Designing a nanobody against a Katanobacterial four helix bundle protein

Our target was the four helix bundle protein from Katanobacteria, and our binder was a nanobody.

Target sequence: MLSRQDQLVERLTKFALDCANLLKSLSLTEQNKIYGKQLVRSSSSIGANYVEATVASSKKEFANCVNIARREAKESLYWLNLLRKVSNSTDFIDLVDESEQILRILSAMVKTSKLE

Starting nanobody, numbered sequentially along the chain: QVQLQESGGGSVQAGGSLTLSCAASGYTLEDRVIGWFRQAPGKENEGVAAIIIFVDYTTYADSVKGRFTISRDNAKDTVYLRMNSLKPEDTAIYYCASFSIRSRDLDEWEYWGQGTQVTVSS

A model of the two together, with the target as the first chain:
């Protein structure tokens, strides 16, 4: 049984892979190539930064790492919305919703990690 | 609608223990963050501990770390604050508060309980 921390890492990994897989289905327009490359980078960085947070040695270090992951989630949401608009595709709706949920989870972690 | 009710407050001598309860109703458990706050006379309200329910993430103020433990019941309606090695400085009204991760304003604690008094005598 995975810990809840490991469950979140798995969820973030799945999100990044789903983004990459959806991009494989897009036509190879210049816009799709440019925005897609940005999405691949930002969506995979969410999990990478969260993993760094899980091994943080202080509360401040944890908060900093999660905040970086939060910013990558917000950037991913931006690229997903651009790709949705230029592709005029409903295939992005679930990923946009998941990106928003991830953003809200990470934001709550930043907020509660600053508890004083 | 969300309603929060604290209980378990009281008087105890320094070094003693108390467990506070926060009973909640009217929310989807997996969407909630529950926090404990306290306010001593003449002081600002300060955060003590919080739990993000659906990832089971807990955090503590430095002043209580190692002495206080936030937890929840597996039945999911109640969050606890177990307070050990209590000091006179822990004397305060303790409040539980909640917000939903689905709330549009994540900078706000949306719902607050009425508070429960904890008094620690030397």
């Amino acid at each position: 049984m995975l810990s809840r921390q490991d469950q979140l890492v798995e969820r973030l990994t799945k999100f990044a892979l789903d983004c990459a897989n959806l991009l494989k289905s897009l036509s190879l327009t210049e816009q799709n190539k440019i925005y897609g490359k940005q999405l691949v980078r930002s969506s995979s960085s969410i999990g990478a930064n969260y993993v760094e947070a899980t091994v943080a040695s202080s509360k401040k270090e944890f908060a900093n790492c999660v905040n970086i992951a939060r910013r990558e989630a917000k950037e991913s949401l931006y690229w997903l919305n651009l790709l949705r608009k230029v592709s005029n595709s409903t295939d992005f709706i679930d990923l946009v919703d998941e990106s928003e949920q991830i953003l809200r989870i990470l934001s709550a972690m930043v907020k509660t990690s600053k508890l004083e | 609608q969300v309603q929060l009710q604290e209980s378990g407050g009281g008087s105890v001598q320094a070094g003693g223990s108390l467990t506070l309860s926060c009973a909640a109703s009217g929310y989807t458990l997996e969407d909630r963050v529950i926090g404990w706050f306290r306010q001593a006379p003449g002081k600002e309200n300060e955060g003590v501990a919080a739990i993000i329910i659906f990832v089971d993430y807990t955090t503590y103020a430095d002043s209580v770390k190692g002495r206080f433990t936030i937890s929840r019941d597996n039945a999911k309606d109640t969050v606890y604050l177990r307070m050990n090695s209590l000091k006179p400085e822990d004397t305060a009204i303790y409040y539980c508060a909640s917000f939903s991760i689905r709330s549009r304003d994540l900078d706000e604690w949306e719902y607050w309980g009425q508070g429960t008094q904890v008094t620690v005598s030397s």

Every structure and every effect described here was computed by a model, and no experiment has yet tested any of them.

The first variant was I53V + Y57I + R102Q + L106I. In the starting nanobody, Tyr57 in CDR2 packed on target residues Phe62 and Met109, while its neighbor Ile53 had no steady contact. In CDR3, Arg102 sat close to Gln101 and Arg104 without a firm hold, and Leu106 made a backbone hydrogen bond to Lys111. The combination was predicted to boost binding, so it became the working design. Ile57 kept Met109 but gave up Phe62, Gln102 hydrogen-bonded to Gln101 and Arg104, and Ile106 added packing on Ser107. Replacing a positive charge near Arg104 with a neutral, polar side chain probably helped, though the four mutations were not separated.

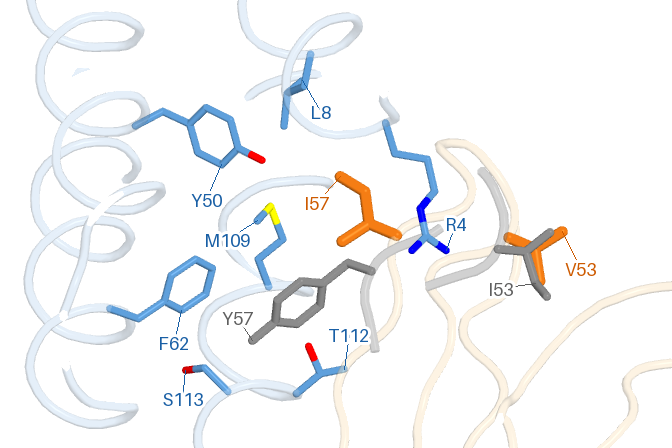
Close-up of Y57I and I53V, with old side chains gray, new ones orange and target residues, including Leu8, Phe62 and Met109, blue. Throughout, dashed lines are the polar contacts of just the one model drawn; the description keeps to bonds found in a majority of the models.

Next came V55I + I57R + S103G + I106L. Val55 packed on Ile105, Ile57 on Met109, and Ile106 on Ser107, with a backbone hydrogen bond to Lys111; Ser103 made only a loose approach to Arg104. The predicted effect was negative, and the working design was kept. Ile55 and Arg57 held the same packing partners, and Asp62 gained a salt bridge with Lys59, but Leu106 lost the hydrogen bond. A charged arginine may simply have suited the greasy Met109 less well than isoleucine did.

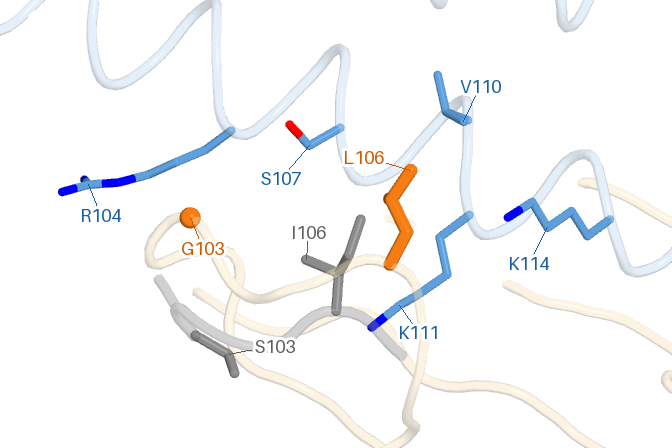
Close-up of I106L and S103G near target residues Arg104, Ser107 and Lys111.

The third variant was D56Q + I57Y + F99D + I106Y. Asp56 packed on Arg4 and also reached it through a backbone hydrogen bond. Phe99 lay against Ala108 and Lys111, while Ile57 and Ile106 had the contacts just described. This variant was predicted to diminish binding severely, and we set it aside. The model could not place it reliably, so its new contacts cannot be read. One plausible factor is that D56Q removed a negative charge beside the positive Arg4.

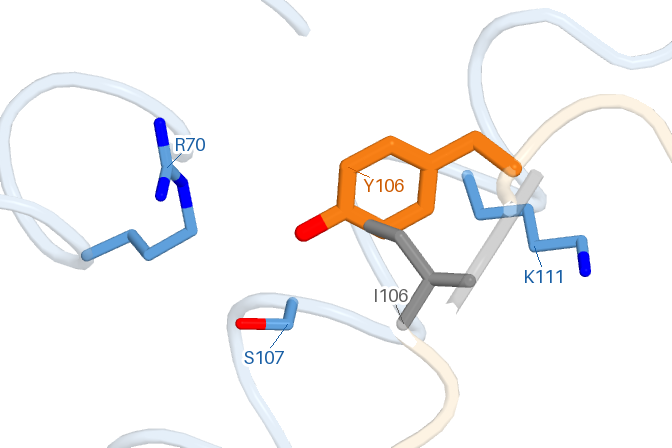
Close-up of I106Y near target residues Arg70, Ser107 and Lys111, with the variant laid onto the earlier design's pose.

We then looked at D56Y + I57V + F99L + I106V, which changed the same four positions to different residues. The predicted effect was again strongly negative, and the working design stood. Tyr56 still packed on Arg4 and Val57 on Met109, but Leu99 had no steady contact at all. Val106 kept its backbone hydrogen bond to Lys111 and packed there instead of on Ser107. Elsewhere, Phe37 came away from Leu115 and Gln102 lost its bond to Gln101. Leucine, smaller than phenylalanine and not aromatic, perhaps could not fill the space at position 99.

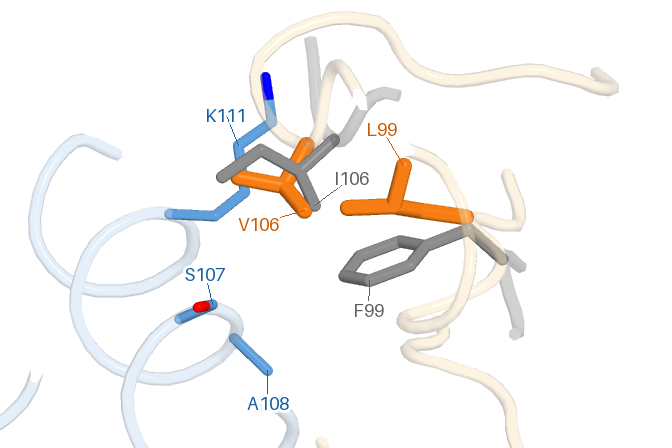
Close-up of I106V and F99L near target residues Ser107, Ala108 and Lys111.

I52Y + T59S moved the focus to CDR2. Ile52 packed on Ala108 and Met109, and Thr59 on Thr112. Predicted binding was essentially unchanged, and the mutations were not carried forward. Tyr52 kept both partners and added Thr112, while the side chain of Ser59 hydrogen-bonded to the backbone of Thr112. Phe54 and Thr58 gained backbone hydrogen bonds to Arg4 and Lys59, and Ile57 regained Phe62, but Gly47 lost its backbone pairing with Glu116. Gains and losses may have roughly cancelled.

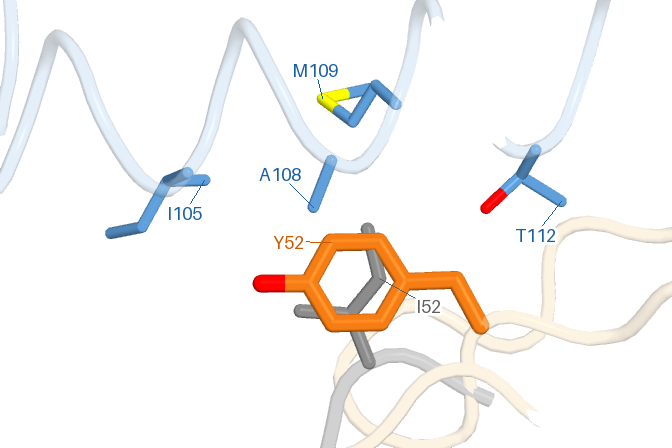
Close-up of I52Y near target residues Ile105, Ala108, Met109 and Thr112.

The following variant was I52S + T58A + T59I + Q102E. Ile52 and Thr59 had their packing on the helix, Thr58 sat loosely near Arg4, and Gln102 hydrogen-bonded to Gln101 and Arg104. The mutations were predicted to diminish binding by a wide margin, so none was kept. No dependable pose emerged. Serine is small and polar, and it may have been a poor replacement for isoleucine against Ala108 and Met109, but the set does not isolate it.

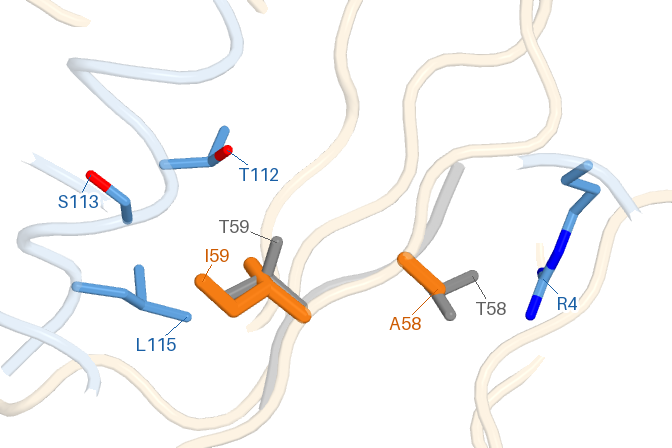
Close-up of T59I and T58A near target residues Arg4, Thr112 and Leu115, with the variant laid onto the earlier design's pose.

In CDR3, I101W + D107S came next. Ile101 made a backbone hydrogen bond to Arg104, and Asp107 was near Lys111 without a steady contact. The predicted effect was negative, and large, so we returned to the working design. Here too the modelled pose was unreliable. Tryptophan's extra bulk at position 101 could have disturbed the loop, although D107S might have contributed as well.

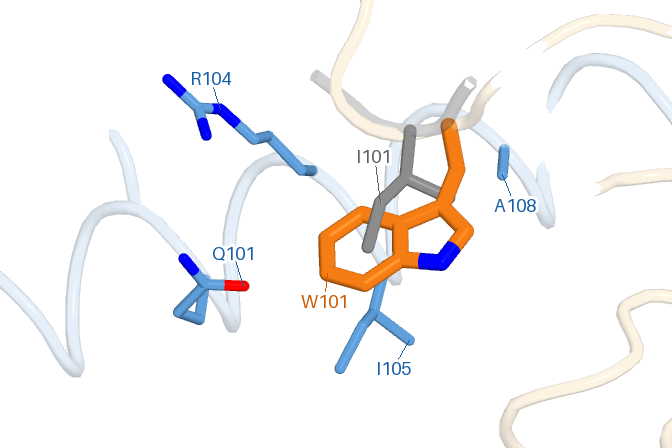
Close-up of I101W near target residues Gln101, Arg104, Ile105 and Ala108.

I52S + F54Y + T58S + I106T spread its mutations over both loops. Ile52 packed on Ala108 and Met109, Phe54 on Ile105, and Ile106 on Ser107, while Thr58 remained a loose neighbor of Arg4. Predicted binding fell sharply, and the working design was unchanged. With no trustworthy pose, the contacts offer no explanation, but three of the four replacements made the side chain more polar or smaller where the helix offered mostly nonpolar partners.

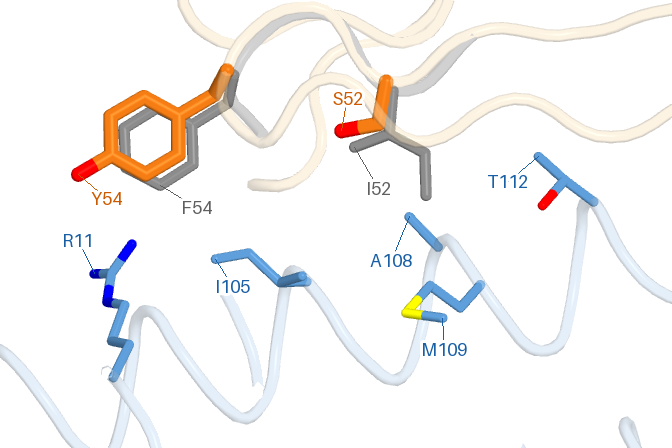
Close-up of F54Y and I52S near target residues Ile105, Ala108 and Met109, with the variant laid onto the earlier design's pose.

With F99L + Q102R, we were back at the tip of CDR3. Phe99 packed on Ala108 and Lys111, and Gln102 hydrogen-bonded to Gln101 and Arg104. This pair was predicted to diminish binding greatly and was dropped. Leu99 held Lys111 but not Ala108, and Arg102 was left with a marginal approach to Arg104. Ile101 lost its backbone hydrogen bond there too, while Thr59 gained one to Thr112. Placing arginine near arginine probably brought repulsion.

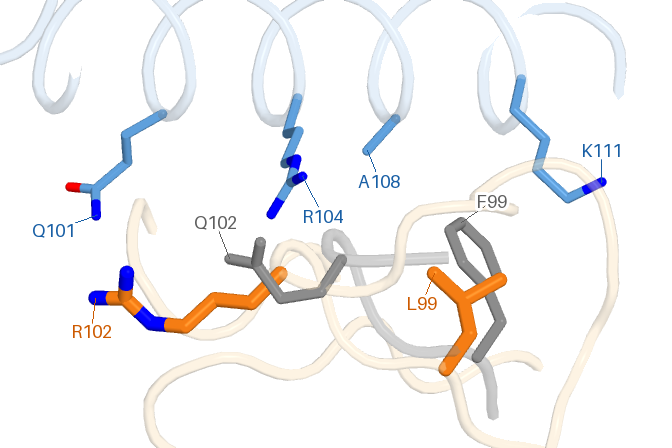
Close-up of Q102R and F99L near target residues Gln101, Arg104, Ala108 and Lys111.

T58S + F99M paired a small change at a loosely placed CDR2 residue with another replacement for Phe99, which still packed on Ala108 and Lys111. The predicted effect was strongly negative, and the working design stayed in place. The model gave no reliable pose. Methionine is flexible and lacks an aromatic ring, which may have mattered, though T58S was present too.

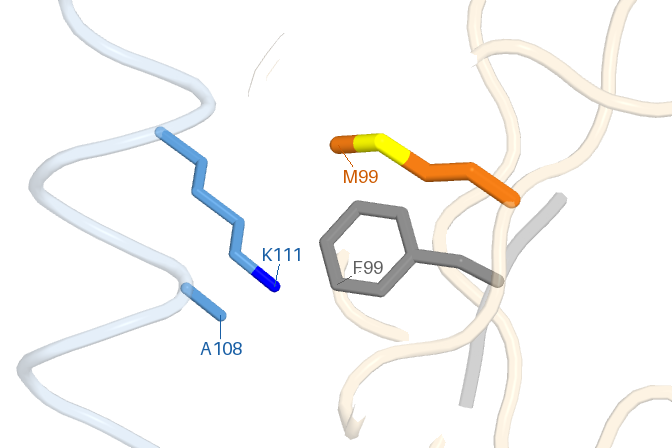
Close-up of F99M near target residues Ala108 and Lys111.

D107W was tested alone. Asp107 lay near Lys111 without holding it firmly. The mutation was predicted to diminish binding, and we did not adopt it. Trp107 actually packed on Lys111 and made a backbone hydrogen bond to it, the side chain of Trp109 reached the backbone of Glu116, and Thr59 packed on Leu115. Against that, Phe37 lost Leu115 and Gly47 lost its backbone bond to Glu116. The bulky newcomer may have gained its own contacts at the expense of the framework's.

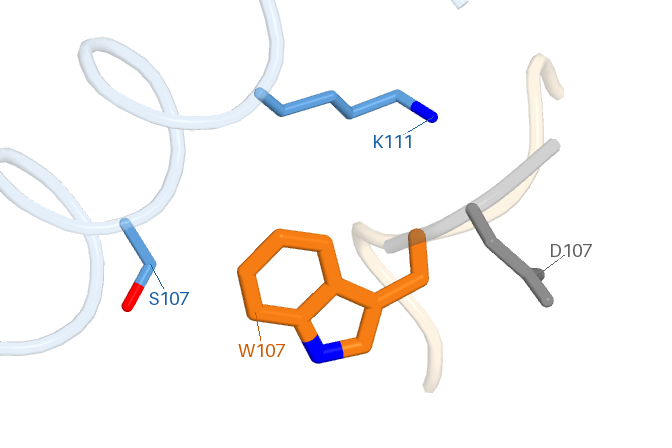
Close-up of D107W near target residues Ser107 and Lys111.

T59D was another single mutation, at the CDR2 residue that packed on Thr112. Its predicted effect was negative and large, so threonine stayed. Asp59 formed a salt bridge with Lys59, but the packing on Thr112 was gone, along with the backbone hydrogen bonds from Gly47 to Glu116 and from Ile101 to Arg104. The new charge pair apparently did not repay those losses.

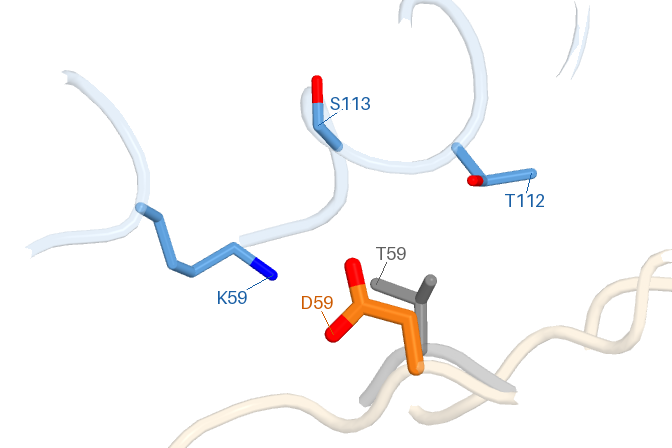
Close-up of T59D near target residues Lys59, Thr112 and Ser113.

D56N + S103T followed. Asp56 packed on Arg4 and had a backbone hydrogen bond to it, and Ser103 sat loosely by Arg104. The pair was predicted to diminish binding and was not kept. Asn56 preserved both contacts with Arg4, while Thr103 touched nothing steadily. Phe99 left Ala108, and Ile101 and Gln102 lost hydrogen bonds to Arg104 and Gln101. Neutral asparagine cannot offer Arg4 the opposite charge that aspartate does, which may be part of the reason.

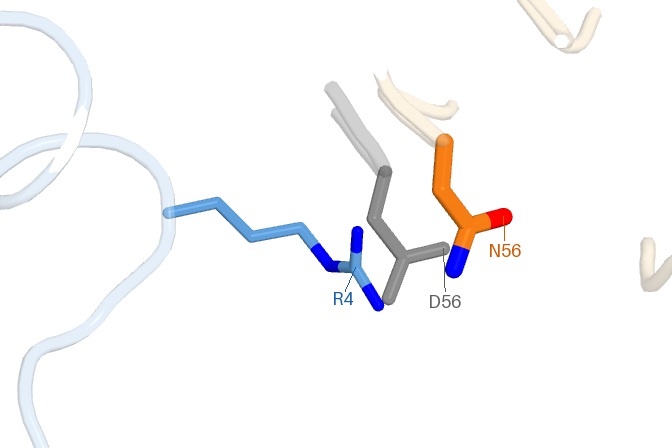
Close-up of D56N near target residue Arg4.

The next variant was F54M + W109I. Phe54 packed on Ile105, and Trp109 on Lys111. Together the mutations were predicted to boost binding, and this became the working design. Met54 packed on both Gln101 and Ile105, whereas Ile109 had no steady contact. Thr59 gained Leu115 and Asp62 a salt bridge with Lys59; Phe37 lost Leu115, Phe99 lost Ala108, and Gln102 lost Gln101. Methionine's flexible side chain may have suited the Ile105 region, but this pair alone could not say which mutation helped.

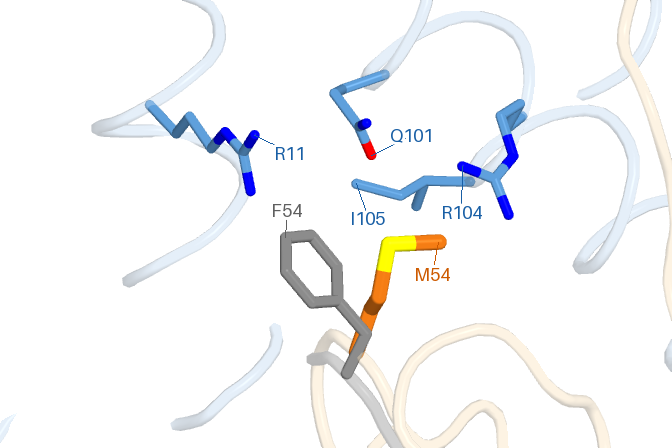
Close-up of F54M near target residues Arg11, Gln101, Arg104 and Ile105.

V55I was then tried by itself in that new background, where Val55 packed on Ile105. The predicted effect was strongly negative, so valine remained. This time there was no dependable pose. The added bulk may have been hard to accommodate, yet Ile55 had kept its packing on Ile105 in the earlier combination, so the contacts leave the size of the drop unexplained.

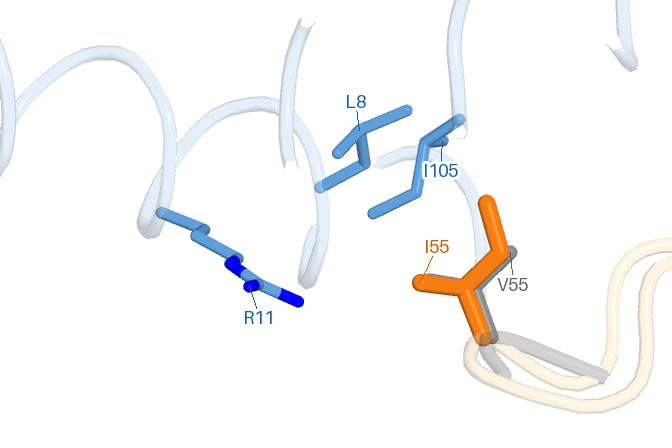
Close-up of V55I near target residues Leu8, Arg11 and Ile105.

I109W restored the starting residue at a position where Ile109 had no steady contact. It was predicted to boost binding by a large margin, and it was carried forward. Trp109 packed on Lys111 again, Phe37 returned to Leu115, Phe99 to Ala108 and Gln102 to Gln101, while Thr59 let go of Leu115. A large aromatic side chain probably covers lysine better than isoleucine can. This step also settled the earlier question: the working design now differed from the one before F54M + W109I only by F54M, so that mutation was predicted to help on its own.

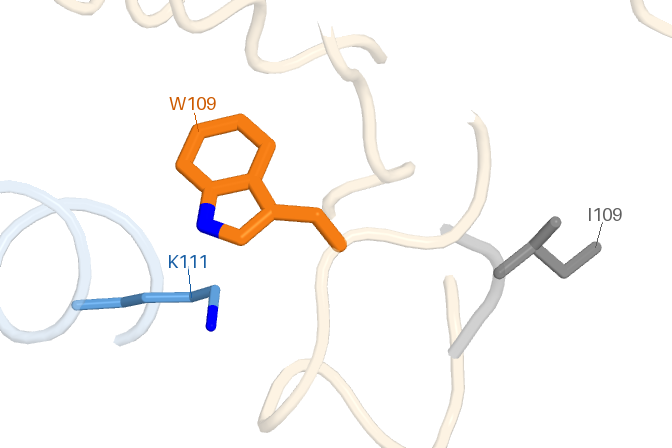
Close-up of I109W near target residue Lys111, with the old binder laid onto the new pose.

V55A took the same CDR2 position in the opposite direction, toward a smaller side chain. Val55 was packing on Ile105. Predicted binding dropped heavily, and the mutation was rejected. Ala55 made only marginal contact with Arg4 and Ile105, and two like-charged pairs, Asp62 with Glu116 and Arg72 with Arg4, now sat close together. Alanine was probably too small to keep the packing.

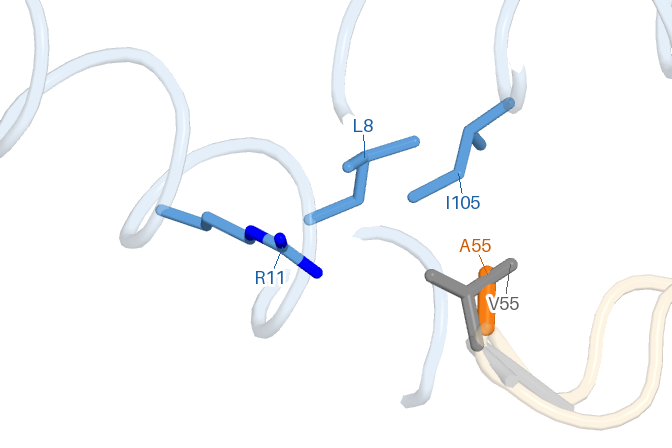
Close-up of V55A near target residues Leu8, Arg11 and Ile105.

V55I + I101L + Q102R + I106L combined several side chains of similar size with one new charge. Val55 packed on Ile105, Ile101 had its backbone hydrogen bond to Arg104, Gln102 hydrogen-bonded to Gln101 and Arg104, and Ile106 met Ser107 and Lys111. The predicted effect was negative, and the working design held. Ile55 and Leu106 kept their contacts, and Met54 added Gln101. Leu101 packed on Arg104 and Ile105 but lost its backbone bond, Gly47 lost Glu116, and Arg102 faced Arg104 with like charge, a likely source of repulsion.

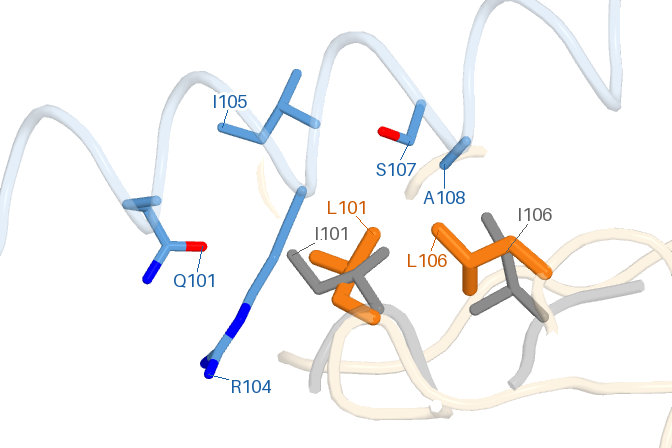
Close-up of I106L and I101L near target residues Arg104, Ile105, Ser107 and Ala108.

Then came V33I + I57M. Val33 in CDR1 lay loosely near Ala108 and Thr112, and Ile57 packed on Leu8 and Met109. The variant was predicted to diminish binding, so neither mutation was kept. Ile33 packed on Ala108, and Met57 reached Phe62, Met109, Thr112 and Ser113. Glu30 gained a salt bridge with Arg4, Val53 a backbone hydrogen bond to it, and Ile52 packing on Thr112. However, Phe37 lost Leu115, Gly47 lost Glu116, and Ala50 lost Thr112. The contact changes point both ways and do not clearly explain the result.

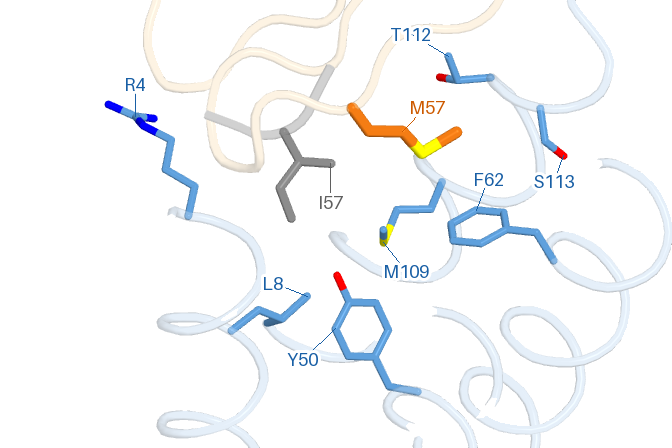
Close-up of I57M near target residues Leu8, Phe62, Met109 and Thr112.

That was the last variant, and the best design was the one reached with I109W. Relative to the starting nanobody it carried I53V + F54M + Y57I + R102Q + L106I, and its predicted binding was far stronger.

Final nanobody: QVQLQESGGGSVQAGGSLTLSCAASGYTLEDRVIGWFRQAPGKENEGVAAIIVMVDITTYADSVKGRFTISRDNAKDTVYLRMNSLKPEDTAIYYCASFSIQSRDIDEWEYWGQGTQVTVSS

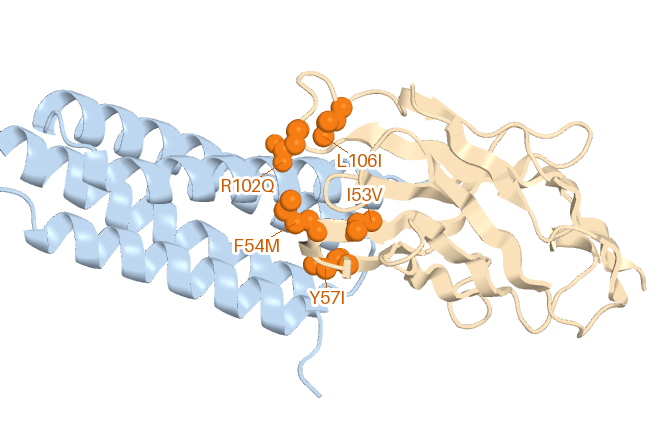
The whole final complex, with the target pale blue, the binder pale orange and the side chains that differ from the start shown as orange spheres.

So what did this target want from a binder, as far as the predictions go? They favored a CDR2 that lays fitted, mostly nonpolar side chains along the helix: isoleucine at 52, where tyrosine was tolerated alongside T59S; methionine at 54, preferred over phenylalanine; valine at 55, where alanine was clearly worse and isoleucine never appeared in a successful variant; and isoleucine at 57. Threonine suited position 59, and aspartate did not. Aspartate at 56 offered Arg4 an opposite charge, and every variant that replaced it fared worse, always with other mutations present.

In CDR3, the predictions favored tryptophan at 109 over Lys111, the best isolated lesson of the set. Phenylalanine at 99 was probably valuable as well, since leucine, methionine and aspartate all appeared in much poorer combinations. Neutral glutamine looked well suited to 102 beside Arg104, and isoleucine to 106, though neither was tested alone. The framework mattered too: Phe37 on Leu115 and Gly47 on Glu116 were contacts worth protecting. The things to avoid were extra positive charge near Arg104, small or polar replacements at the packed CDR2 positions, and bulk such as tryptophan at 107, where new contacts did not translate into better predicted binding.